Side-chain swaps in a nanobody modelled against an IS110 family transposase

A glycine, the one residue without a side chain, sits just past the end of a helix in the target, in a short loop that runs through a leucine and a proline into a strand. The target was an IS110 family transposase from Hyphomicrobiales, possibly a single domain of it, and the binder was a 126-residue nanobody (VHH).

Target sequence: MHQDTIGADISKDHIDLHRLPGGERLRIPNDRKGFVAILKWIGGLPIDRIVYEPTGAYHKAFERFMIAQGLPVGVTPPSTDA

Starting nanobody: QVQLVESGGGLVQAGGSLRLSCAVSGRTSNINTMGWFRQAPGKEREFVATIYVGIGLALYADSVKGRFTISRDTAKNMVFLQMNSLKIEDTALYYCAVRELKPISGSGGREATDYWGQGTQVTVSS

This is the structural model for those sequences.
């Protein structure tokens, strides 16, 4: 069973996604149309998790949507060392 | 803890129809995604259809759009795949799969576990 990790760089108007280990990338609008596009891009099961760094409030709609769909979302620590 | 049993496969002529069923049992309260995948001999397993329970969104592989429909019966914990206008290239072993998503220790993180059925064979003849 392949297990991919998707990293998301979330900004006000866009979300930049990258999928590992394959290296595929996608940029979507930060709105419901973009969130649906992520679901199509993933292609259903299986995905290990979607990780992102929290940046202000711009991630909240994305997080709510993904959690509601049962996608395994989590936050990464800030880019600075703990 | 989650068991999946597919049924409804078989031999059918091209242009015909089949309905696959998947009975989901065990701990089902945290299942948020259900789907169908298929694998033809010598090929990698491919996505067919997924339903996202929270918003009722159904997504399909391009190769099956307009011909296949995923649906569910929440009361019976079943998921279905209605396959119409079948083609020879739809011949494959069809797998039901679900994703269970559970909170980790009350943190913001989630732990995903995928469960798969043993598959049901669909063979389309000319």
């Amino acid at each position: 069973m392949h297990q991919d990790t998707i990293g998301a760089d979330i900004s006000k108007d866009h979300i930049d996604l990258h999928r590992l280990p394959g290296g595929e990338r996608l940029r979507i609008p930060n709105d419901r149309k973009g969130f649906v596009a992520i679901l199509k891009w993933i292609g259903g099961l299986p995905i290990d998790r979607i990780v992102y760094e929290p940046t202000g409030a711009y991630h909240k709609a994305f997080e709510r949507f993904m959690i509601a769909q049962g996608l395994p979302v989590g936050v990464t620590p800030p880019s600075t060392d703990a | 803890q989650v068991q999946l049993v597919e049924s409804g496969g078989g031999l059918v002529q091209a242009g015909g129809s089949l309905r696959l069923s998947c009975a989901v049992s065990g701990r089902t309260s945290n299942i948020n995604t259900m789907g169908w995948f298929r694998q033809a001999p010598g090929k990698e397993r491919e996505f067919v259809a997924t339903i996202y329970v929270g918003i009722g969104l159904a997504l399909y592989a391009d190769s099956v759009k307009g011909r296949f429909t995923i649906s569910r019966d929440t009361a019976k914990n079943m998921v279905f795949l209605q396959m119409n206008s079948l083609k020879i290239e739809d011949t494959a072993l069809y797998y039901c799969a679900v994703r269970e998503l559970k909170p980790i220790s009350g943190s913001g993180g989630r732990e995903a576990t995928d469960y798969w059925g043993q598959g049901t064979q669909v063979t389309v003849s000319s």

Nothing was measured: all structures were predicted, and each effect on binding was a computational judgement of the modelled interface. Residues were numbered sequentially along each chain, without an antibody numbering scheme. Every swap was in the nanobody, and each mutant was built on and compared with the current lead. At first this was the starting design, which could not be placed reliably on the target.

Mutant 1. Tyr52 to His and Leu59 to Val, both in CDR2, were together predicted to weaken binding. The swaps shrank an aromatic ring and shortened an aliphatic side chain. Neither parent nor mutant had a dependable binding mode, so no contact could account for the result, and the starting design was kept.

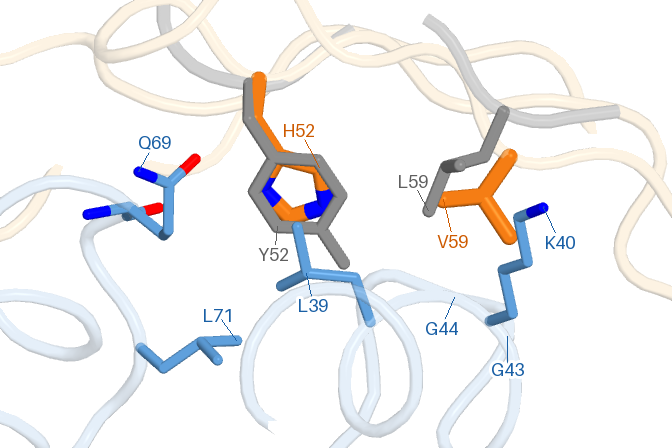
Tyr52 to His and Leu59 to Val with target Leu39, Lys40, Gly44 and Gln69, showing old side chains in gray, new ones in orange and target residues in blue. Each close-up shows one of several predicted models, with close polar atoms joined by dashes; the text follows the consensus of the predictions, so the two can differ.

Mutant 2. With Tyr52 to Gly, computed binding went down. Glycine removed the CDR2 side chain entirely and would give the backbone more freedom. The placement of the nanobody remained uncertain, leaving the cause open, and the swap was dropped.

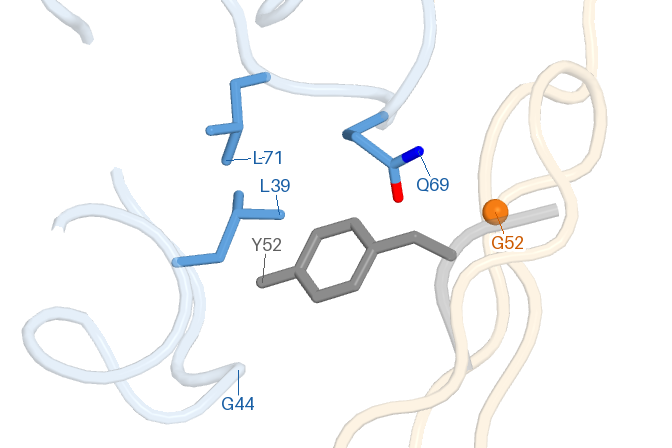
Tyr52 to Gly, with target Leu39, Gly44, Gln69 and Leu71.

Mutant 3. Leu57 to Lys, combined with Leu59 to Ser, was disfavored by the calculation. Two hydrophobic CDR2 side chains gave way to a charged one and a small polar one. Lost nonpolar surface may have mattered, but there was no trustworthy complex in which to check this. Both leucines stayed.

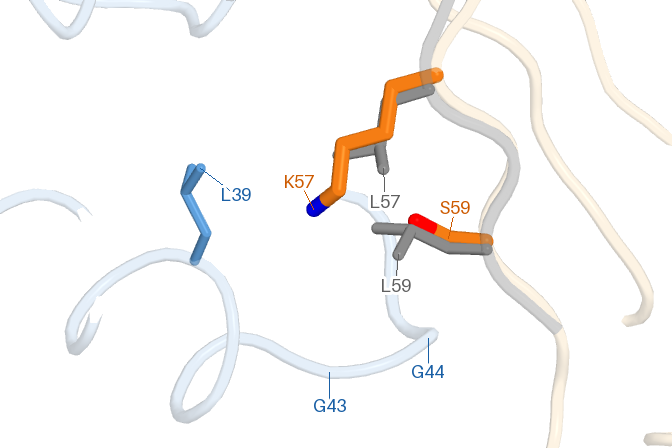
Leu57 to Lys and Leu59 to Ser, with the old binder laid onto the new pose and target Leu39, Gly43 and Gly44 drawn.

Mutant 4. Tyr52 to His, this time alone, was expected to hurt. The smaller, more polar ring was therefore unfavorable even without the accompanying valine of mutant 1. The docking was again too uncertain to show why, and tyrosine was retained.

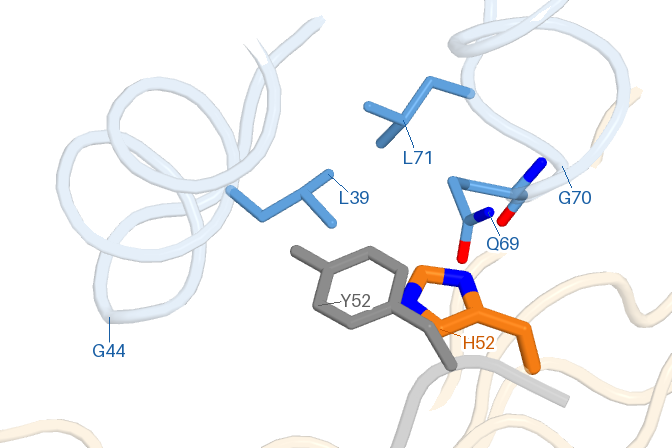
Tyr52 to His, with target Leu39, Gly44, Gln69, Gly70 and Leu71.

Mutant 5. Leu59 to Met lowered computed binding. This was a conservative CDR2 swap, exchanging a branched hydrophobic side chain for a longer, more flexible one. No clear interface emerged to explain the decline, and the current lead was unchanged.

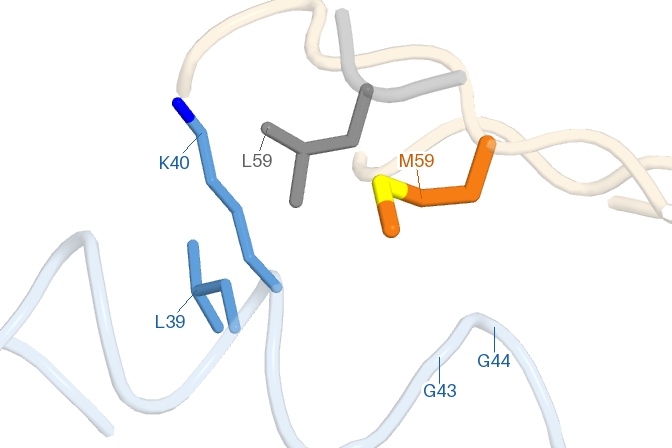
Leu59 to Met, with target Leu39, Lys40, Gly43 and Gly44.

Mutant 6. Asn32 to Tyr in CDR1, Ile55 to Leu in CDR2 and Asp114 to Ser in CDR3 were jointly predicted to weaken binding. The nanobody still lacked a settled position on the target. The effect could not be assigned to any one swap, and none was carried forward.

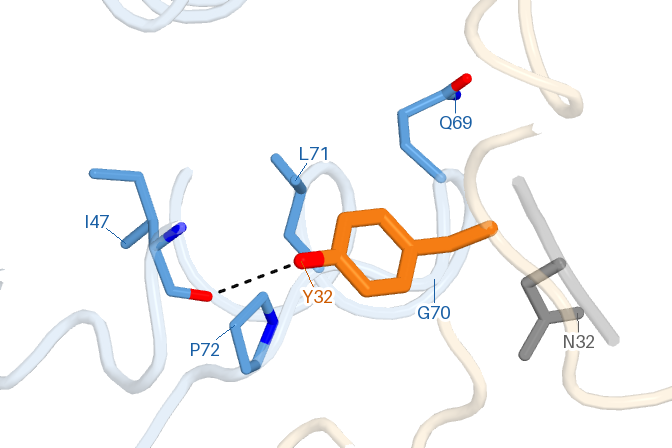
Asn32 to Tyr, with target Ile47, Gln69, Gly70, Leu71 and Pro72.

Mutant 7. Asn32 to Lys in CDR1 was predicted to strengthen binding. Where the asparagine design had no reliable placement, this one docked with Lys32 resting against target Gln69 and Gly70, at the junction of helix and loop. The long, flexible lysine may have suited a spot where glycine leaves the target backbone accessible; no salt bridge was seen. This mutant became the current lead.

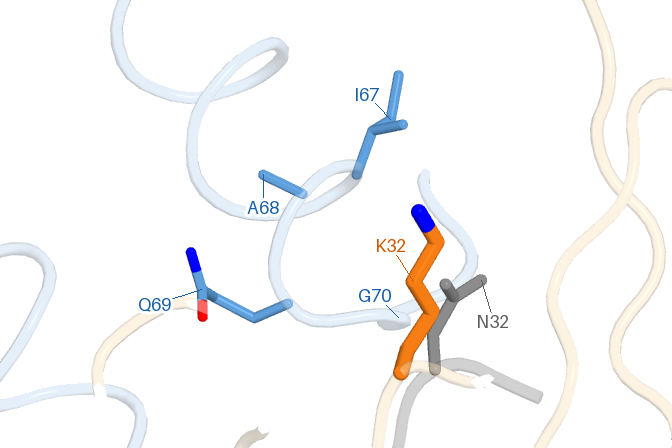
Asn32 to Lys, with target Ile67, Ala68, Gln69 and Gly70.

Mutant 8. Thr50 to Ser in CDR2, together with Leu101 to Ile in CDR3, was expected to hurt. In the current lead, nanobody Thr50 only grazed target Gly44, while Leu101 lay against target Ile67, Gly70 and Pro72. The mutant lost its defined binding mode. Moving the branch of residue 101 closer to the backbone could have spoiled that fit, although the serine might equally have contributed. Both swaps were discarded.

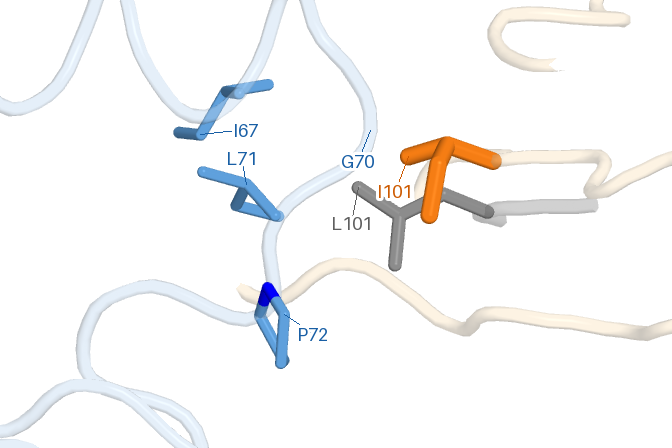
Leu101 to Ile, with target Ile67, Gly70, Leu71 and Pro72.

Mutant 9. With Arg99 to Gln in CDR3, computed binding fell sharply. The arginine had leaned on target Pro46, and with the shorter, neutral glutamine the complex could no longer be modelled with confidence. In this background the arginine may have helped hold the nanobody in place, and it was kept.

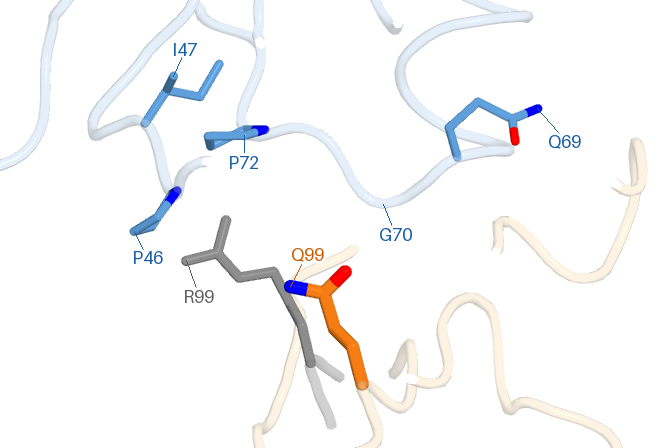
Arg99 to Gln, with target Pro46, Ile47, Gln69, Gly70 and Pro72.

Mutant 10. Gly54 to Asn in CDR2 left computed binding about the same. The glycine had made only glancing contact with target Gln69, whereas the asparagine formed a hydrogen bond to the backbone of target Ala68. A bond at the rim of an interface may do little more than replace one to water, which could explain the lack of gain. The swap was not adopted.

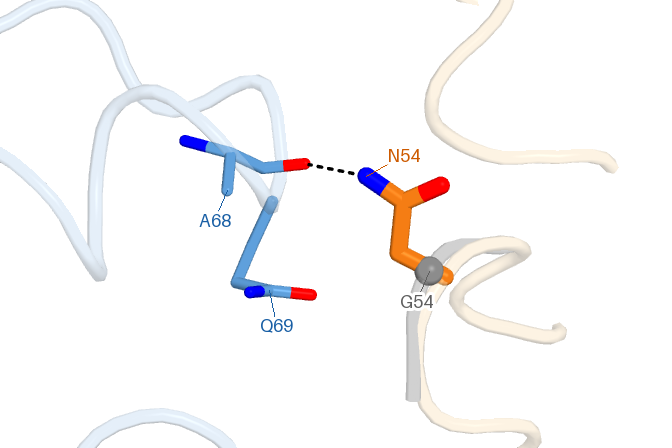
Gly54 to Asn, with target Ala68 and Gln69.

Mutant 11. Gly54 to Ala was neither favored nor disfavored by the calculation. The alanine brushed target Ala68 as well as Gln69, while nanobody framework residue Phe47 lost its contact with target Leu45. Taken with the asparagine result, this suggested a tolerant, peripheral position. The current lead remained mutant 7.

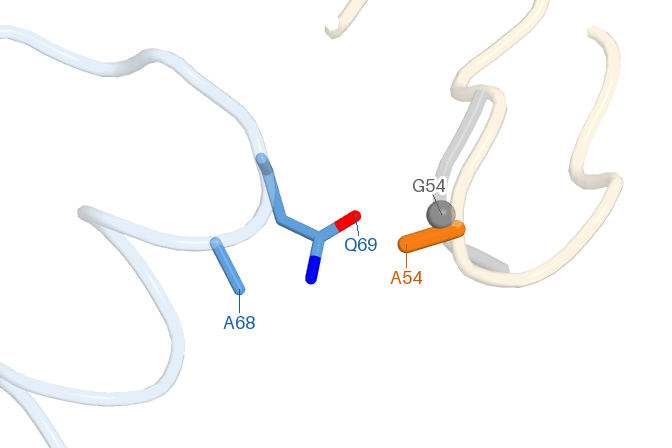
Gly54 to Ala, with target Ala68 and Gln69.

Mutant 12. Gly54 to Ala, with Arg110 to Tyr and Asp114 to Tyr in CDR3, was expected to help. Tyr110 preserved the arginine's contact with target Ile67 and added hydrogen bonds involving its own backbone, to target Arg49 and to the backbone of Val73 in the target strand. Asp114 had no persistent partner, but Tyr114 lay on target Pro46 and hydrogen-bonded to the backbone of target Ile47. Elsewhere, nanobody Arg45 met target Met1, and nanobody Arg99 bonded to the backbone of target Gln69 and Gly70.

Ala54 still only skimmed target Ala68 and Gln69 and had been neutral alone. The gain therefore probably came from one or both tyrosines, whose rings suit nonpolar surfaces such as proline and isoleucine. All three swaps entered the current lead.

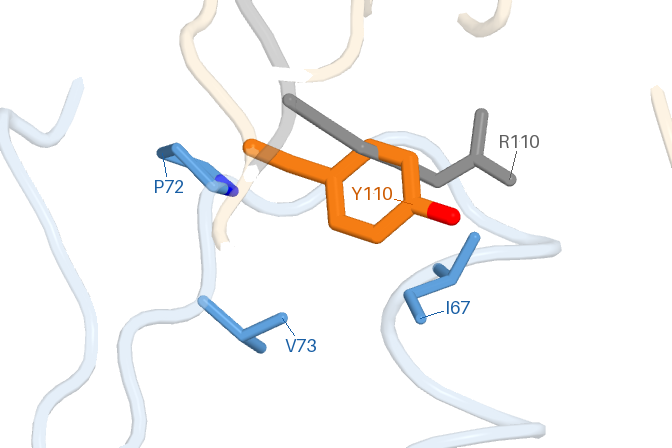
Arg110 to Tyr, with target Ile67, Pro72 and Val73.

Mutant 13. Tyr52 to Leu in CDR2 was predicted to weaken binding greatly. The tyrosine had spanned target Leu39 and Gln69, on separate helices, but the leucine reached only Leu39. Nanobody Phe37 and Arg45 also parted from target Met1, and a new hydrogen bond from nanobody Thr33 to the backbone of target Gln69 did not compensate. As histidine and glycine had also been unfavorable, the position seemed to need the length and breadth of tyrosine, which was retained.

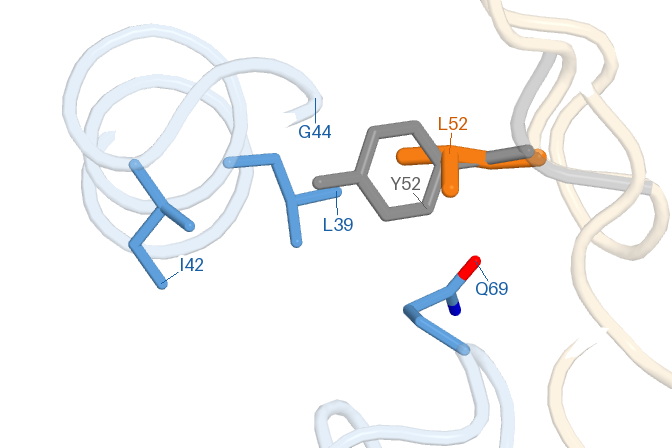
Tyr52 to Leu, with target Leu39, Ile42, Gly44 and Gln69.

Mutant 14. Leu101 to Phe in CDR3 was strongly disfavored by the calculation. The leucine had nestled among target Ile67, Gly70, Leu71 and Pro72. Phenylalanine kept the other contacts but lost Pro72, and nanobody Thr50 came away from target Gly44. The rigid ring was probably too bulky to sit as leucine did. Together with the isoleucine in mutant 8, this suggested that shape mattered beyond hydrophobicity, and leucine stayed.

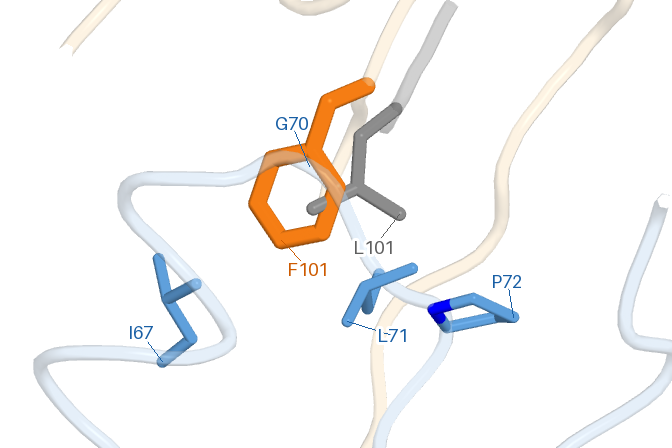
Leu101 to Phe, with target Ile67, Gly70, Leu71 and Pro72.

Mutant 15. After Tyr110 to Asn in CDR3, computed binding went down. The nanobody backbone at this position still bonded to target Arg49 and Val73, but the side chain no longer covered target Ile67. Arginine and tyrosine had both reached that isoleucine, so the short, polar asparagine probably gave up useful nonpolar contact. The swap was rejected.

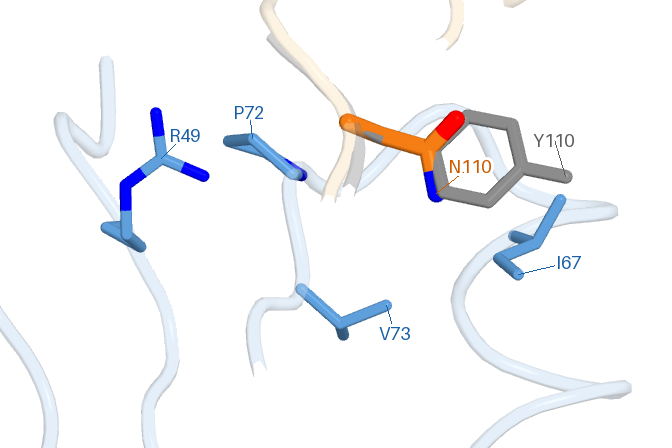
Tyr110 to Asn, with target Arg49, Ile67, Pro72 and Val73.

Mutant 16. Arg99 to Gln, now made in the background of mutant 12, was predicted to strengthen binding by a large margin. The arginine had hydrogen-bonded to the backbone of target Gln69 and Gly70. Glutamine kept only the bond to Gly70 but also settled against that residue, and nanobody Leu59 gained contact with target Gly44.

The same swap had been strongly disfavored in mutant 9, before Ala54, Tyr110 and Tyr114 were present. One possible reading was that, with Tyr114 now covering target Pro46, the arginine was dispensable and a compact, neutral amide allowed a closer fit. This mutant became the current lead.

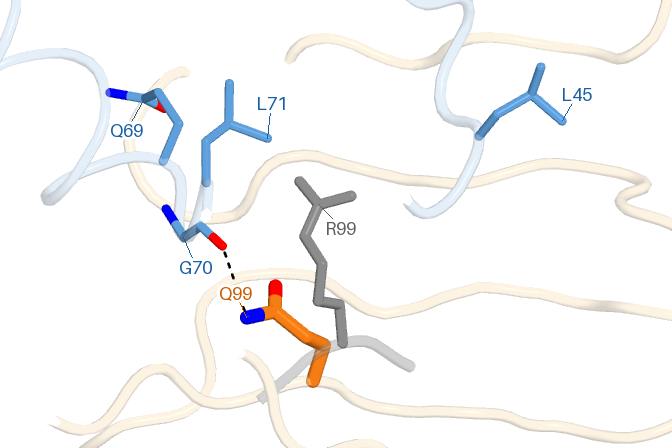
Arg99 to Gln, with target Leu45, Gln69, Gly70 and Leu71.

Mutant 17. Pro103 to Tyr and Thr113 to Ile, both in CDR3, raised computed binding. Neither position made lasting contact with the target before or after, so direct interactions did not explain the gain. Nanobody Gly108 formed a new main-chain hydrogen bond with the backbone of target Val75, while nanobody Gln99 lost its packing against target Gly70 but kept its hydrogen bond. The swaps may have reshaped CDR3 along the target strand, though their separate roles were unresolved. Both were kept.

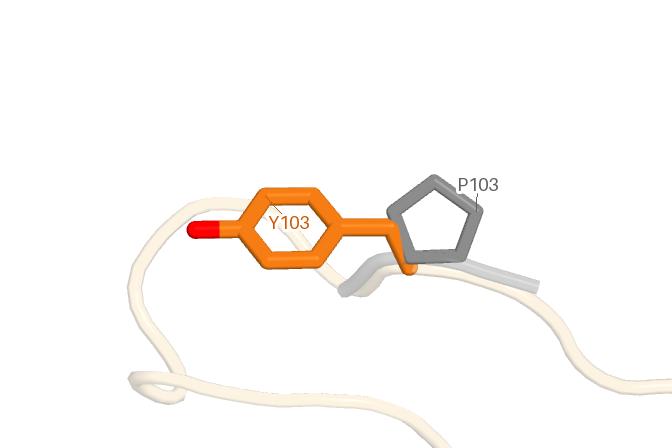
Pro103 to Tyr, with no target residue close enough to be drawn.

Mutant 17 was the best design overall, with a confidently modelled interface and far better predicted binding than the start. It carried Asn32 to Lys, Gly54 to Ala, Arg99 to Gln, Pro103 to Tyr, Arg110 to Tyr, Thr113 to Ile and Asp114 to Tyr.

Final nanobody: QVQLVESGGGLVQAGGSLRLSCAVSGRTSNIKTMGWFRQAPGKEREFVATIYVAIGLALYADSVKGRFTISRDTAKNMVFLQMNSLKIEDTALYYCAVQELKYISGSGGYEAIYYWGQGTQVTVSS

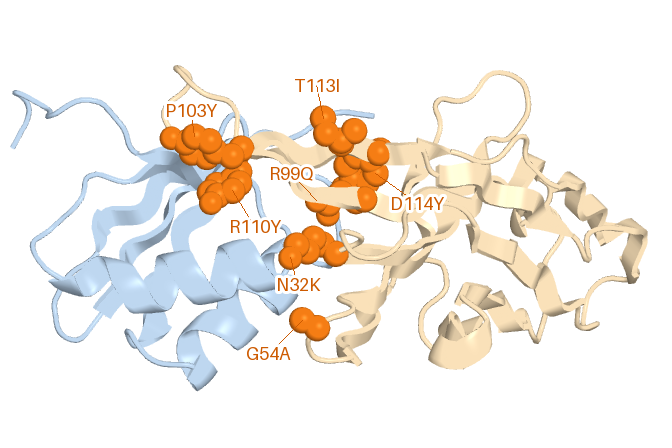
The whole final complex, with the target in pale blue, the binder in pale orange and side chains that differ from the start as orange spheres.

The predictions favored a binder that fitted closely around target Gly70 and its neighbors. This meant leucine at nanobody position 101 against target Ile67, Leu71 and Pro72, lysine at 32 beside target Gln69, and glutamine at 99 bonding to the target Gly70 backbone, the last only once mutant 12's swaps were in place. They also favored tyrosines at nanobody position 110, over target Ile67 and Val73, and at 114, over target Pro46, although the latter was never tested alone. Backbone hydrogen bonds from nanobody Gly108 and Tyr110 tied CDR3 to the target strand.

On the adjoining surface, the predictions favored tyrosine at nanobody position 52, bridging target Leu39, Gly44 and Gln69. The original leucines at 57 and 59 covered the target from Leu39 to Gly44, supported by nanobody Phe47 and Thr50. Nanobody position 54 tolerated alanine or asparagine without benefit. The calculations argued against smaller residues at 52, an aromatic ring at 101, a short polar side chain at 110, and making the CDR2 leucine pair polar.